Side-chain swaps in a minibinder against methionyl-tRNA formyltransferase

The target was methionyl-tRNA formyltransferase from Phasmatodea, the stick and leaf insects, or possibly one domain of that enzyme. Its binding site comprised an N-terminal strand, neighbouring helices with many nonpolar side chains, and several loops.

Target sequence: MLNVHASLLPRWRGAAPIIHAIMHGDTQTGVTIMKIRPHKFDVGEVLMQSCCHISPDDTLPELSNRLAFLGSELLGQCVKELPQSLDLAKPQPQTGITYAPKVTASTAVVRWRDLNSTQIYNLYRALSGLFPLYTTYQGLPIKLYNGTLPLPIIDSITRDKRPNPGFVDFHRPSGVLRVMCADGCWVAFQSIGVPRKKPISAADFYNGYLSKTKESERVFE

Starting binder, 92 residues: DDEERLIRSLKVKDDDGQYLEINVPLSRVRINDENYYIVRINVQLISEDSGVVISFKTYVFIYPAKGDEKKDLKKIDKEVDELIDALIKYLS

Predicted starting complex, target first:
């Protein structure tokens, strides 16, 4: 019995290998064909692997589609070469073992004090299409969509005094909502979900929510 | 080689707005003058809201065709159902 797994085993054993590869900031992943052992998933002997590059802007749907195609081709080759392809089977290495448990909505909750801008962007792109990022503004649940990592730009806010993590600013030249991260860099979002409304633009969020409070209180929590 | 036919097709709801889609095609093939059944179990974990494929797994079973098709298929059905049950537990 053969199995296709969407990681380079033993890295990312479990239910969500694609998400964890992106979320961790991996630059390489792939597919693994293995012999399955009853009741022991993702620990079987490896027959074949095929590598795949992860681009810095890859999202879950983009990588998932590429790995599905790669896995289908590799599995087809493996089956076509049976039974001789079974002779390739080798035990998995005991080094490099990591686990990719199922993610939940709680995974998408941003802890602005604990994560740097790269980690938040990786979280965003790893959960793209499954969950938005979740945060809170003055007790209101907020969803963050269409994320990007803005270019490093020194301006009056960052030049004079770095805001605390979670500080929210509407950047007029680019038209995005940017949020200060723990590393002193920004992550940006183009669309914001507020309760009982369709997602709104960064400008509409500023006009409806940020402009109505003093600057020191414009903080995602 | 016989036509591929789908012997199972099911969706299993999971927590957090996700579901498993499971499709099991079966075909009969000839390898070195012997007949075999090839059974694939295609599993996808899918977001309900967006249709994004979150994760996928494919299993391939190869069974000798021993000449009693009804008996062979009954054995295949049992092993397929046992693996589907195990996969649902592992992936959910």
């Amino acid at each position: 019995m053969l199995n296709v797994h969407a990681s380079l085993l033993p890295r990312w054993r479990g239910a969500a290998p694609i998400i964890h590869a992106i979320m961790h900031g991996d630059t390489q992943t792939g597919v693994t064909i293995m012999k399955i052992r009853p009741h022991k998933f993702d620990v079987g002997e490896v027959l074949m692997q095929s590598c795949c590059h992860i681009s810095p802007d890859d999202t879950l749907p983009e990588l998932s589609n590429r790995l599905a195609f790669l896995g289908s081709e590799l599995l087809g080759q493996c089956v076509k070469e049976l039974p001789q392809s079974l002779d390739l089977a080798k035990p998995q290495p005991q080094t490099g073992i990591t686990y990719a448990p199922k993610v939940t909505a709680s995974t998408a909750v941003v802890r602005w004090r604990d994560l740097n801008s790269t980690q938040i962007y990786n979280l965003y792109r790893a959960l793209s299409g499954l969950f938005p990022l979740y945060t809170t503004y003055q007790g209101l649940p907020i969803k963050l969509y269409n994320g990007t990592l803005p270019l490093p730009i020194i301006d009056s806010i960052t030049r004079d005094k770095r805001p605390n993590p979670g500080f929210v600013d509407f950047h007029r030249p680019s038209g995005v909502l940017r949020v200060m991260c723990a590393d002193g860099c920004w992550v940006a979002f183009q669309s914001i979900g507020v309760p009982r409304k369709k997602p709104i633009s960064a400008a509409d969020f500023y006009n409806g929510y940020l402009s109505k409070t003093k600057e020191s209180e414009r903080v995602f929590e | 080689d016989d036509e591929e036919r789908l012997i199972r097709s099911l969706k299993v709801k999971d927590d957090d707005g996700q579901y498993l889609e499971i499709n099991v095609p079966l075909s009969r093939v000839r390898i070195n003058d012997e007949n075999y059944y090839i059974v694939r179990i295609n599993v996808q974990l899918i977001s309900e809201d967006s249709g994004v494929v979150i994760s996928f797994k494919t299993y391939v079973f190869i069974y000798p065709a021993k000449g009693d098709e009804k008996k062979d298929l009954k054995k295949i059905d049992k092993e397929v159902d046992e693996l589907i049950d195990a996969l649902i537990k592992y992936l959910s």

The binder's fourth strand paired with the target's N-terminal strand, through backbone hydrogen bonds from binder T58 and V60 to target V4 and L2. Binder loops and a helix made further contacts on either side.

All structures and binding effects described here were predicted by computation, and none was measured. Each variant was made from the running best, initially the starting binder, and compared with it. Residues belong to the binder unless marked as the target's.

1. F56Y/Y59K changed two aromatic residues of the pairing strand. F56 had packed against target A6, I18, L67 and A68, and Y59 against target N3, I36 and F41. The variant ranked worse. No reliable pose emerged, so its contacts were unknown. Burying a hydroxyl in a nonpolar pocket or trading a packed ring for a charge could each have been costly.

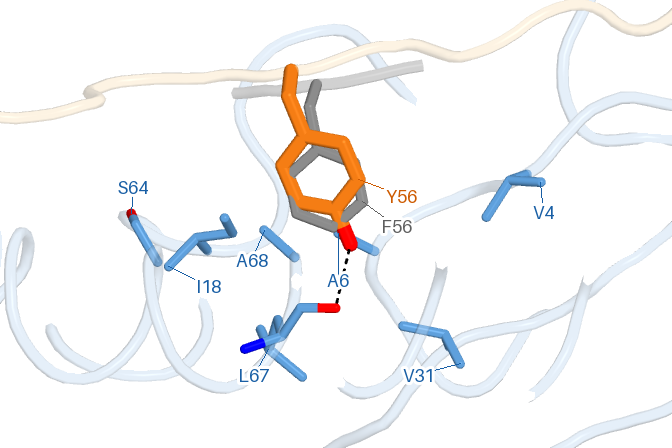
F56Y among target V4, A6, I18, L67 and A68, with the old side chain gray, the new one orange and target residues blue. These views use one predicted model apiece and draw its polar contacts as dashes; the text goes by what most predictions agree on, which may be fewer bonds.

2. In I38M/S55D/T58I, I38 had grazed target V79, and S55 had hydrogen-bonded to the backbone of target A15. T58 had made backbone bonds to target N3 and V4 while touching target V4 and L75. The predicted effect was strongly negative. The binder could not be placed with confidence, leaving no contacts from which to assign blame.

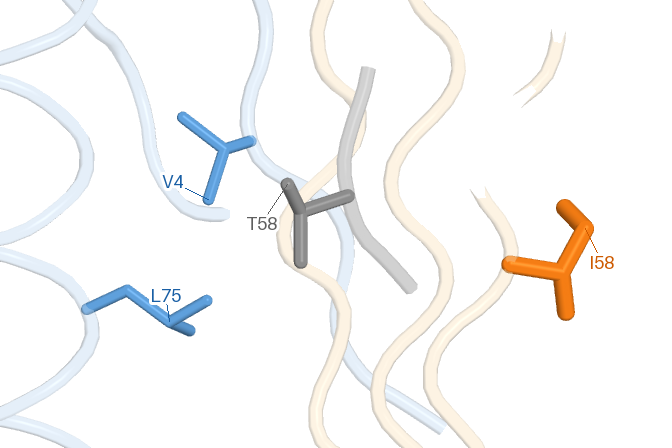
T58I beside target V4 and L75, with the variant laid onto the earlier design's pose.

3. I54K/F56Q/F61Y replaced I54, which lay on target I19 and L130, F56 in its pocket, and F61, which touched target M1. Predicted affinity decreased. K54 lay on target L130 and F131, and Y61 on target M1 and I36, but Q56 held no lasting contact. The salt bridge from D14 to target K102 also disappeared. Emptying the nonpolar pocket was a likely contributor.

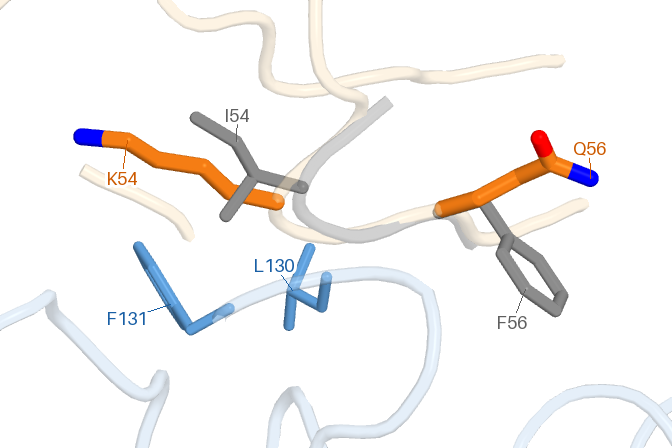
I54K and F56Q with target L130 and F131, the old binder laid onto the new pose.

4. L45Q/T58I/Y90K combined a swap at L45, which had no stable contact, with one at T58, beside target V4 and L75. The third residue, Y90, had touched target G14, F41 and D42, hydrogen-bonding to the last. This variant ranked better and became the running best. I58 kept the backbone bonds and the packing on target V4, K90 rested on target F41, Q45 brushed target K102, and I31 reached target L82. Isoleucine favors strands and may have suited the nonpolar surroundings, but the same swap appeared in variant 2, so it did not guarantee a gain.

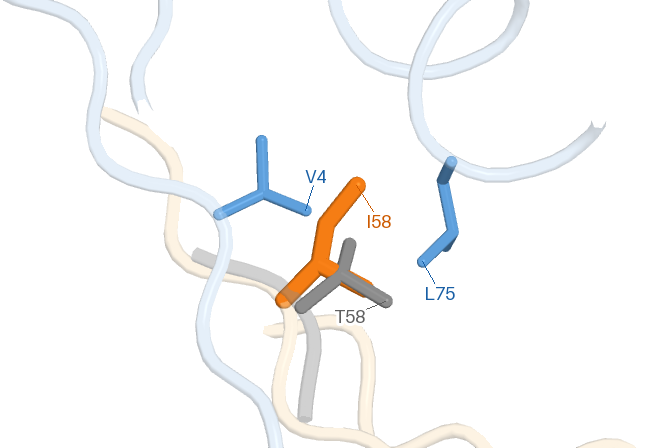
T58I next to target V4 and L75.

5. Before D15L/Q18M/I58F, D15 had skimmed target K102, Q18 had leaned on target L130, and I58 had packed against target V4. The swaps were predicted to destabilize the complex. M18 stayed on target L130, L15 had no steady partner, and F58 added target A68, G71 and S72. However, D14 lost its salt bridge and V52 left target L60. The larger ring may have shifted the binder, gaining local contacts at the expense of distant ones.

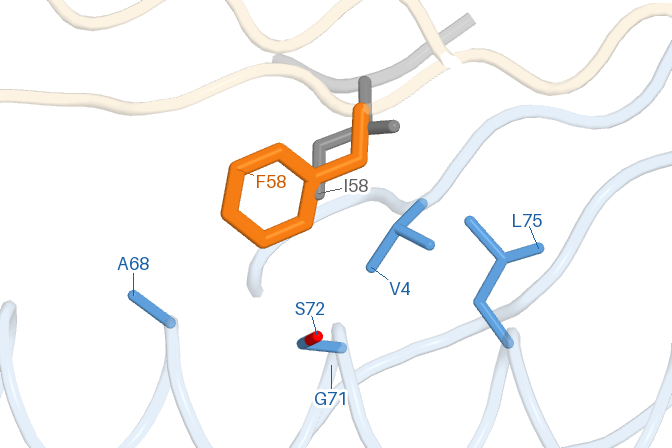
I58F with target V4, A68, G71, S72 and L75.

6. Q18Y/K90M altered Q18, which sat on target L130, and K90, which sat on target F41. The predicted effect was negative. Both new residues kept those partners, and Y18 added a hydrogen bond to the backbone of target L130, yet V52 lost target L60 and G129. That loosening, or the removal of a positive charge near target D42, may have outweighed the new bond.

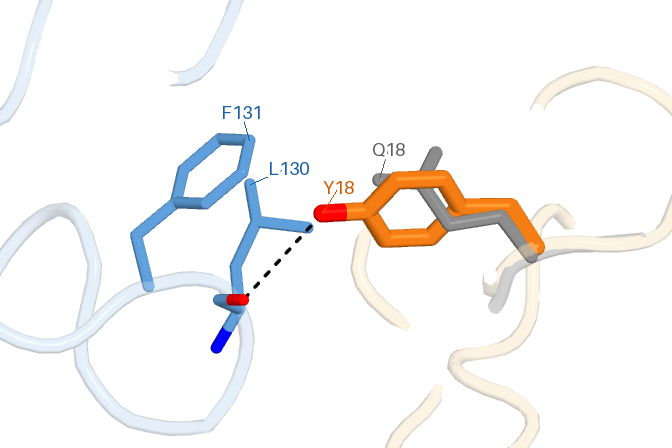
Q18Y beside target L130 and F131.

7. V53L/L87V involved V53, whose only contact was a backbone hydrogen bond to target S64, and L87, which packed against target F41. Predicted affinity increased, and both swaps were carried forward. L53 kept the bond and also packed against target S64, whereas V87 made no regular contact. The longer reach of leucine was the more visible explanation, although neither swap was tested alone.

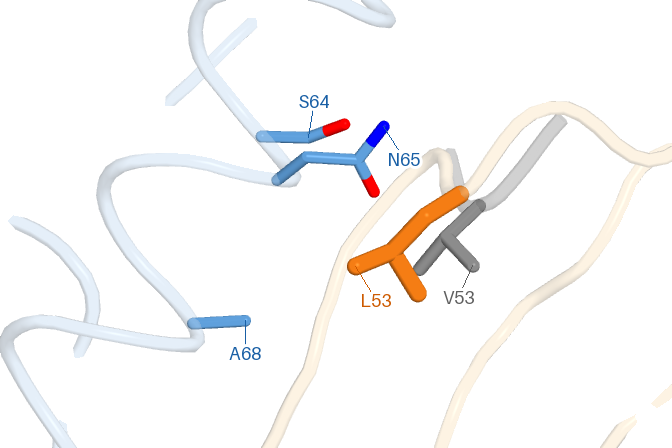
V53L near target S64, N65 and A68.

8. S47D/I54K put charges at S47, which lightly touched target G129 and L130, and at I54, which packed against target L130. The variant ranked far worse. Both new side chains touched target L130, but Q18 left it, S50 stopped packing on target G129, and the D14 salt bridge broke. Charged groups probably paid a penalty for shedding water beside this leucine, consistent with I54K in variant 3.

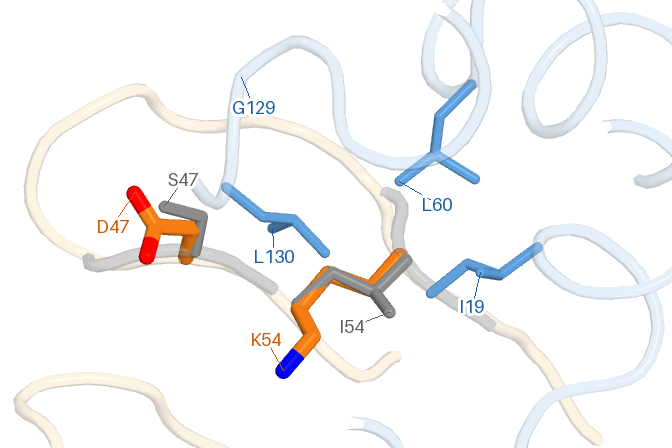
I54K and S47D with target I19, L60, G129 and L130.

9. In D14T/V60R, the old aspartate had formed the salt bridge with target K102. The old valine had paired with the backbone of target L2 and touched target L75. Predicted affinity decreased. T14 found no lasting partner, while R60 kept the backbone bond but lay on target V79 instead. Losing an ion pair and placing a charge among nonpolar residues were both plausible causes.

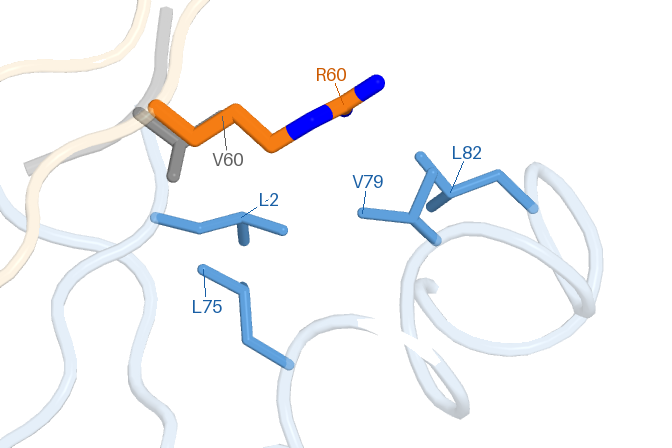
V60R among target L2, L75, V79 and L82.

10. F56Q/I58T/K90Y restored two starting residues and changed F56, which filled the pocket of target A6, I18, L67 and A68. I58 had touched target V4 and L75, and K90 target F41. The combination was predicted to destabilize the complex greatly. Q56 retained only target A68, T58 kept the strand pairing without touching target L75, and Y90 hydrogen-bonded to target D42. A poorly filled pocket probably added to the cost of undoing much of variant 4.

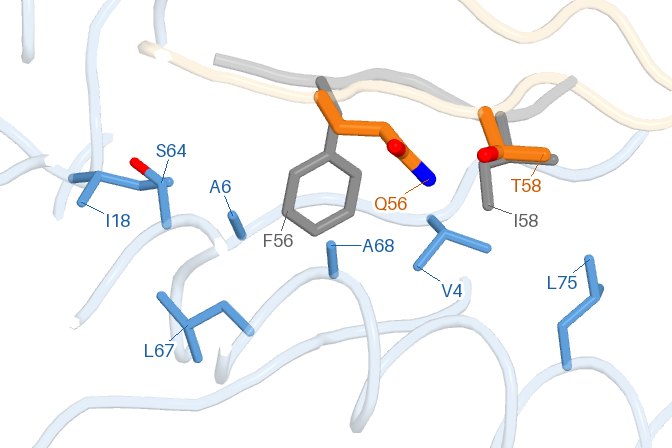
I58T and F56Q with target V4, A6, I18, L67, A68 and L75.

11. L53A/K57H shortened L53, which rested on target S64, and replaced K57, which had a hydrogen bond to target H5 and a salt bridge with target D42. It ranked worse. A53 kept only the backbone bond, and H57 touched target A15 in place of both polar partners. Histidine, shorter and mostly neutral, probably could not stand in for lysine, though the lost packing at position 53 may also have mattered.

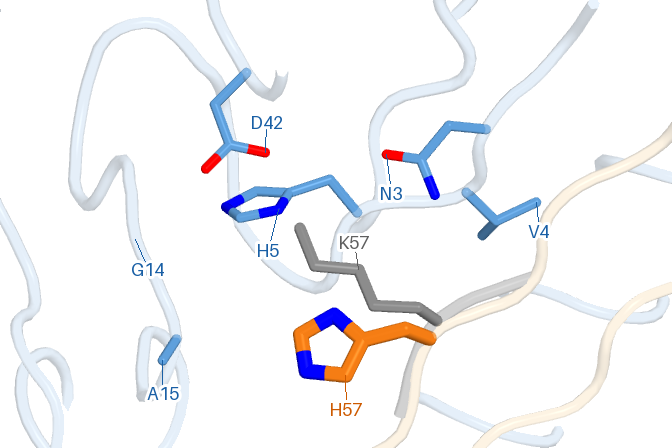
K57H near target H5, G14, A15 and D42.

12. K57R/L83F again changed the lysine that linked target H5 and D42, along with L83, which just reached target M1. Predicted affinity decreased sharply. F83 packed against target M1 and F41, but R57 only grazed target N3, V4, G14 and A15. Farther away, D14, Q18 and S50 lost interactions with target K102, L130 and G129, respectively. Although the charge was preserved, the added bulk of either swap may have displaced the binder.

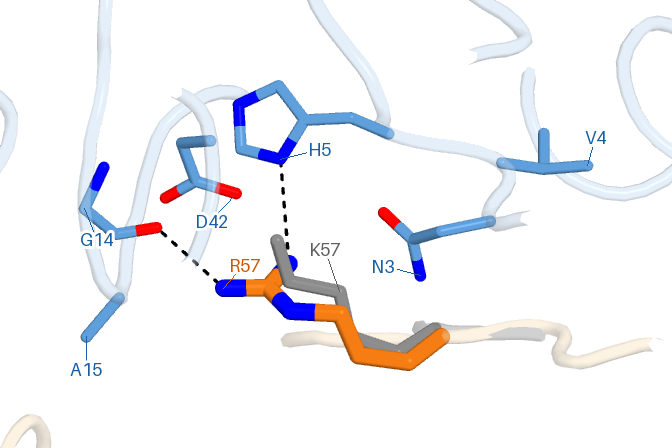
K57R with target N3, V4, H5, G14, A15 and D42.

13. F56E/K90A exchanged the ring lying against target A6, I18, L67 and A68 for an acid, and trimmed the lysine lying on target F41. A large negative effect was predicted. A90 still touched target F41, whereas E56 made only glancing contact with target V4 and A68. A carboxylate is costly to bury, and the result fitted the earlier polar replacements of F56.

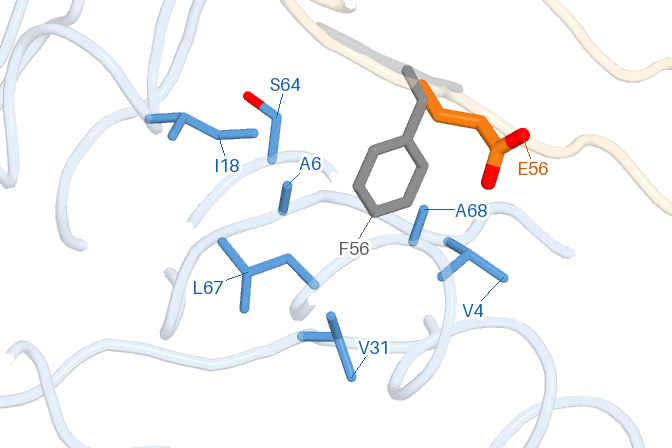
F56E among target V4, A6, I18, L67 and A68.

14. In K11R/S55D/I62F, K11 had no persistent contact, S55 had hydrogen-bonded to the backbone of target A15, and I62 had touched target L82. The set was predicted to stabilize the complex and became the running best. F62 spanned target L2 and L82, D55 lay against target P17, and N32 gained target P83, while R11 remained unengaged. Fuller nonpolar packing at the strand's end was a likely reason. The role of S55D, also present in variant 2, remained uncertain.

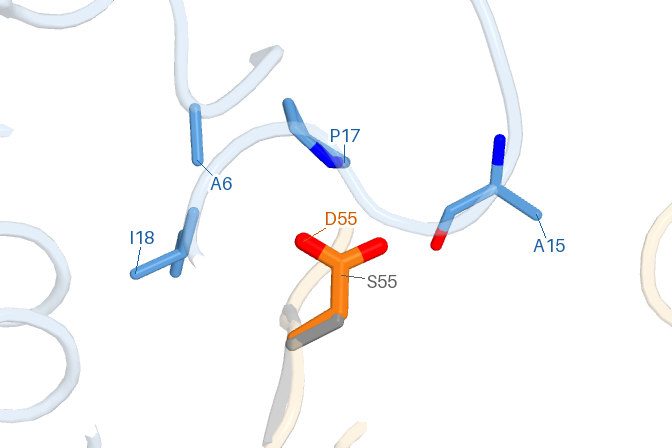
S55D beside target A6, A15, P17 and I18.

15. S47F/I58V/V80T changed S47, at the fringe of target G129 and L130, I58, packed against target V4 and L75, and V80, which had no steady partner. The variant ranked much worse. V58 kept its backbone bonds but no longer reached target L75, neither F47 nor T80 engaged the target, and Q18 lost target L130. Looser packing may have contributed, but these modest changes did not fully explain so large a drop.

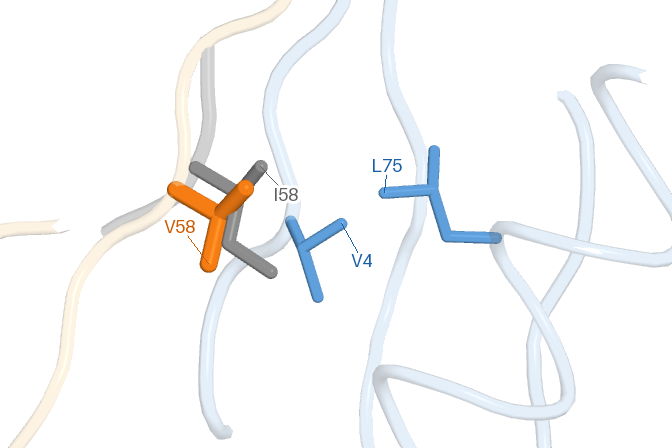
I58V beside target V4 and L75.

16. Y59W/F61L enlarged Y59, which touched target N3, I36 and F41, and reduced F61, which touched target M1. Predicted affinity was essentially unchanged, and the running best was kept. W59 packed against target M1, N3 and F41, L61 stayed on target M1, and K57 gained a hydrogen bond to the backbone of target G14. This patch seemed to tolerate different hydrophobic shapes, unless the two effects cancelled.

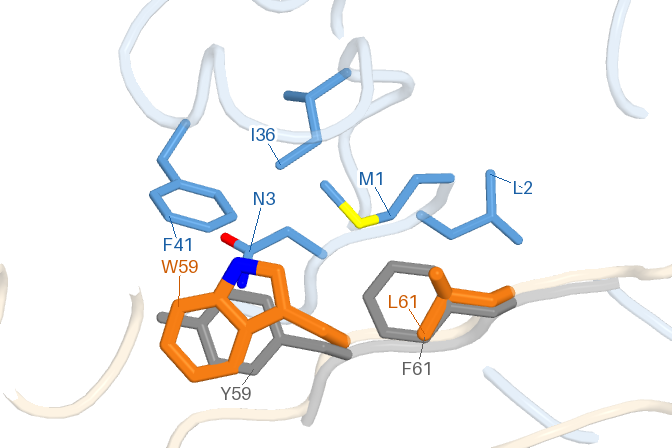
Y59W and F61L with target M1, L2, N3, I36 and F41.

17. I54M/D55L/K57L replaced I54 on target L130, D55 on target P17, and K57, which by now only brushed target N3, V4, H5, G14 and P17. The predicted effect was strongly negative. M54 touched target L60 and L130, L55 stayed on target P17, and L57 had no stable contact. The contacts offered little explanation, although losing the positive charge at position 57 may have played a part.

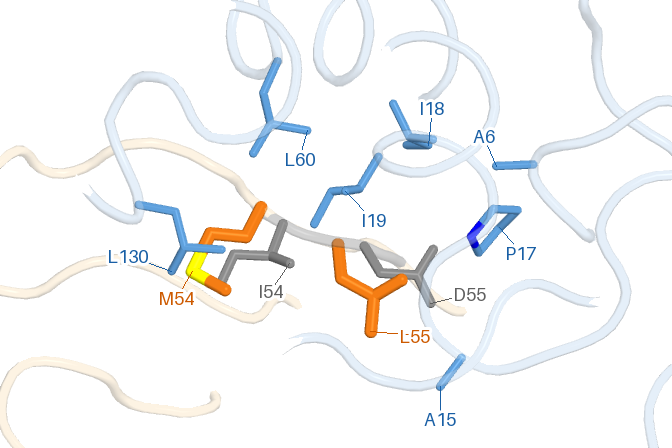
I54M and D55L with target P17, I19, L60 and L130.

The overall best was variant 14, which carried K11R/L45Q/V53L/S55D/T58I/I62F/L87V/Y90K relative to the starting binder. It ranked far better than the start, and its interface was predicted with confidence.

Final sequence: DDEERLIRSLRVKDDDGQYLEINVPLSRVRINDENYYIVRINVQQISEDSGVLIDFKIYVFFYPAKGDEKKDLKKIDKEVDELIDAVIKKLS

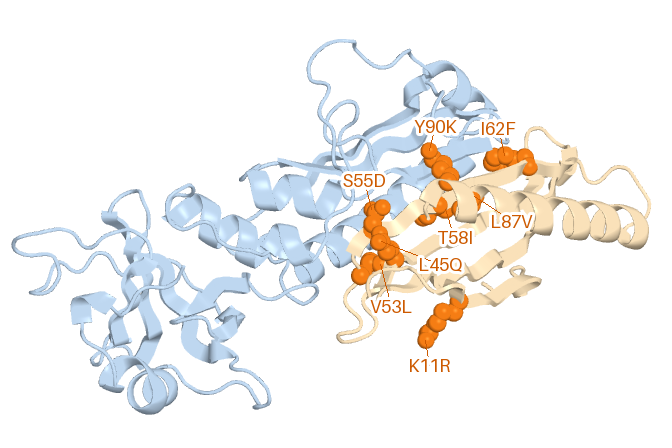
The whole final complex, with the target pale blue, the binder pale orange and side chains that differ from the start as orange spheres.

The predictions favored a binder strand paired with target V4 and L2 through the backbones of positions 58 and 60, with well-fitted nonpolar side chains along it. These were phenylalanine at 56 in the pocket of target A6, I18, L67 and A68, isoleucine at 58 and valine at 60 against target L75, and phenylalanine at 62 across target L2 and L82. Leucine at 53 covered target S64, and isoleucine at 54 covered target L130. Positions 59 and 61 accepted another hydrophobic pair.

Around this core, the favored design had an acid at 14 for target K102, and a lysine at 90 that packed on target F41 and formed a salt bridge with target D42. Q18, S50 and V52 held the target loop at G129 and L130, and many poorer variants lost contacts made by these three residues.

The predictions disfavored polar or charged replacements at 56, positive charges at 54 and 60, larger or smaller side chains than isoleucine at 58, and the replacements tried for S47 and K57. Because every variant combined swaps, each of these preferences remained an inference. Overall, the predictions favored added packing that left the rest of the interface largely in place.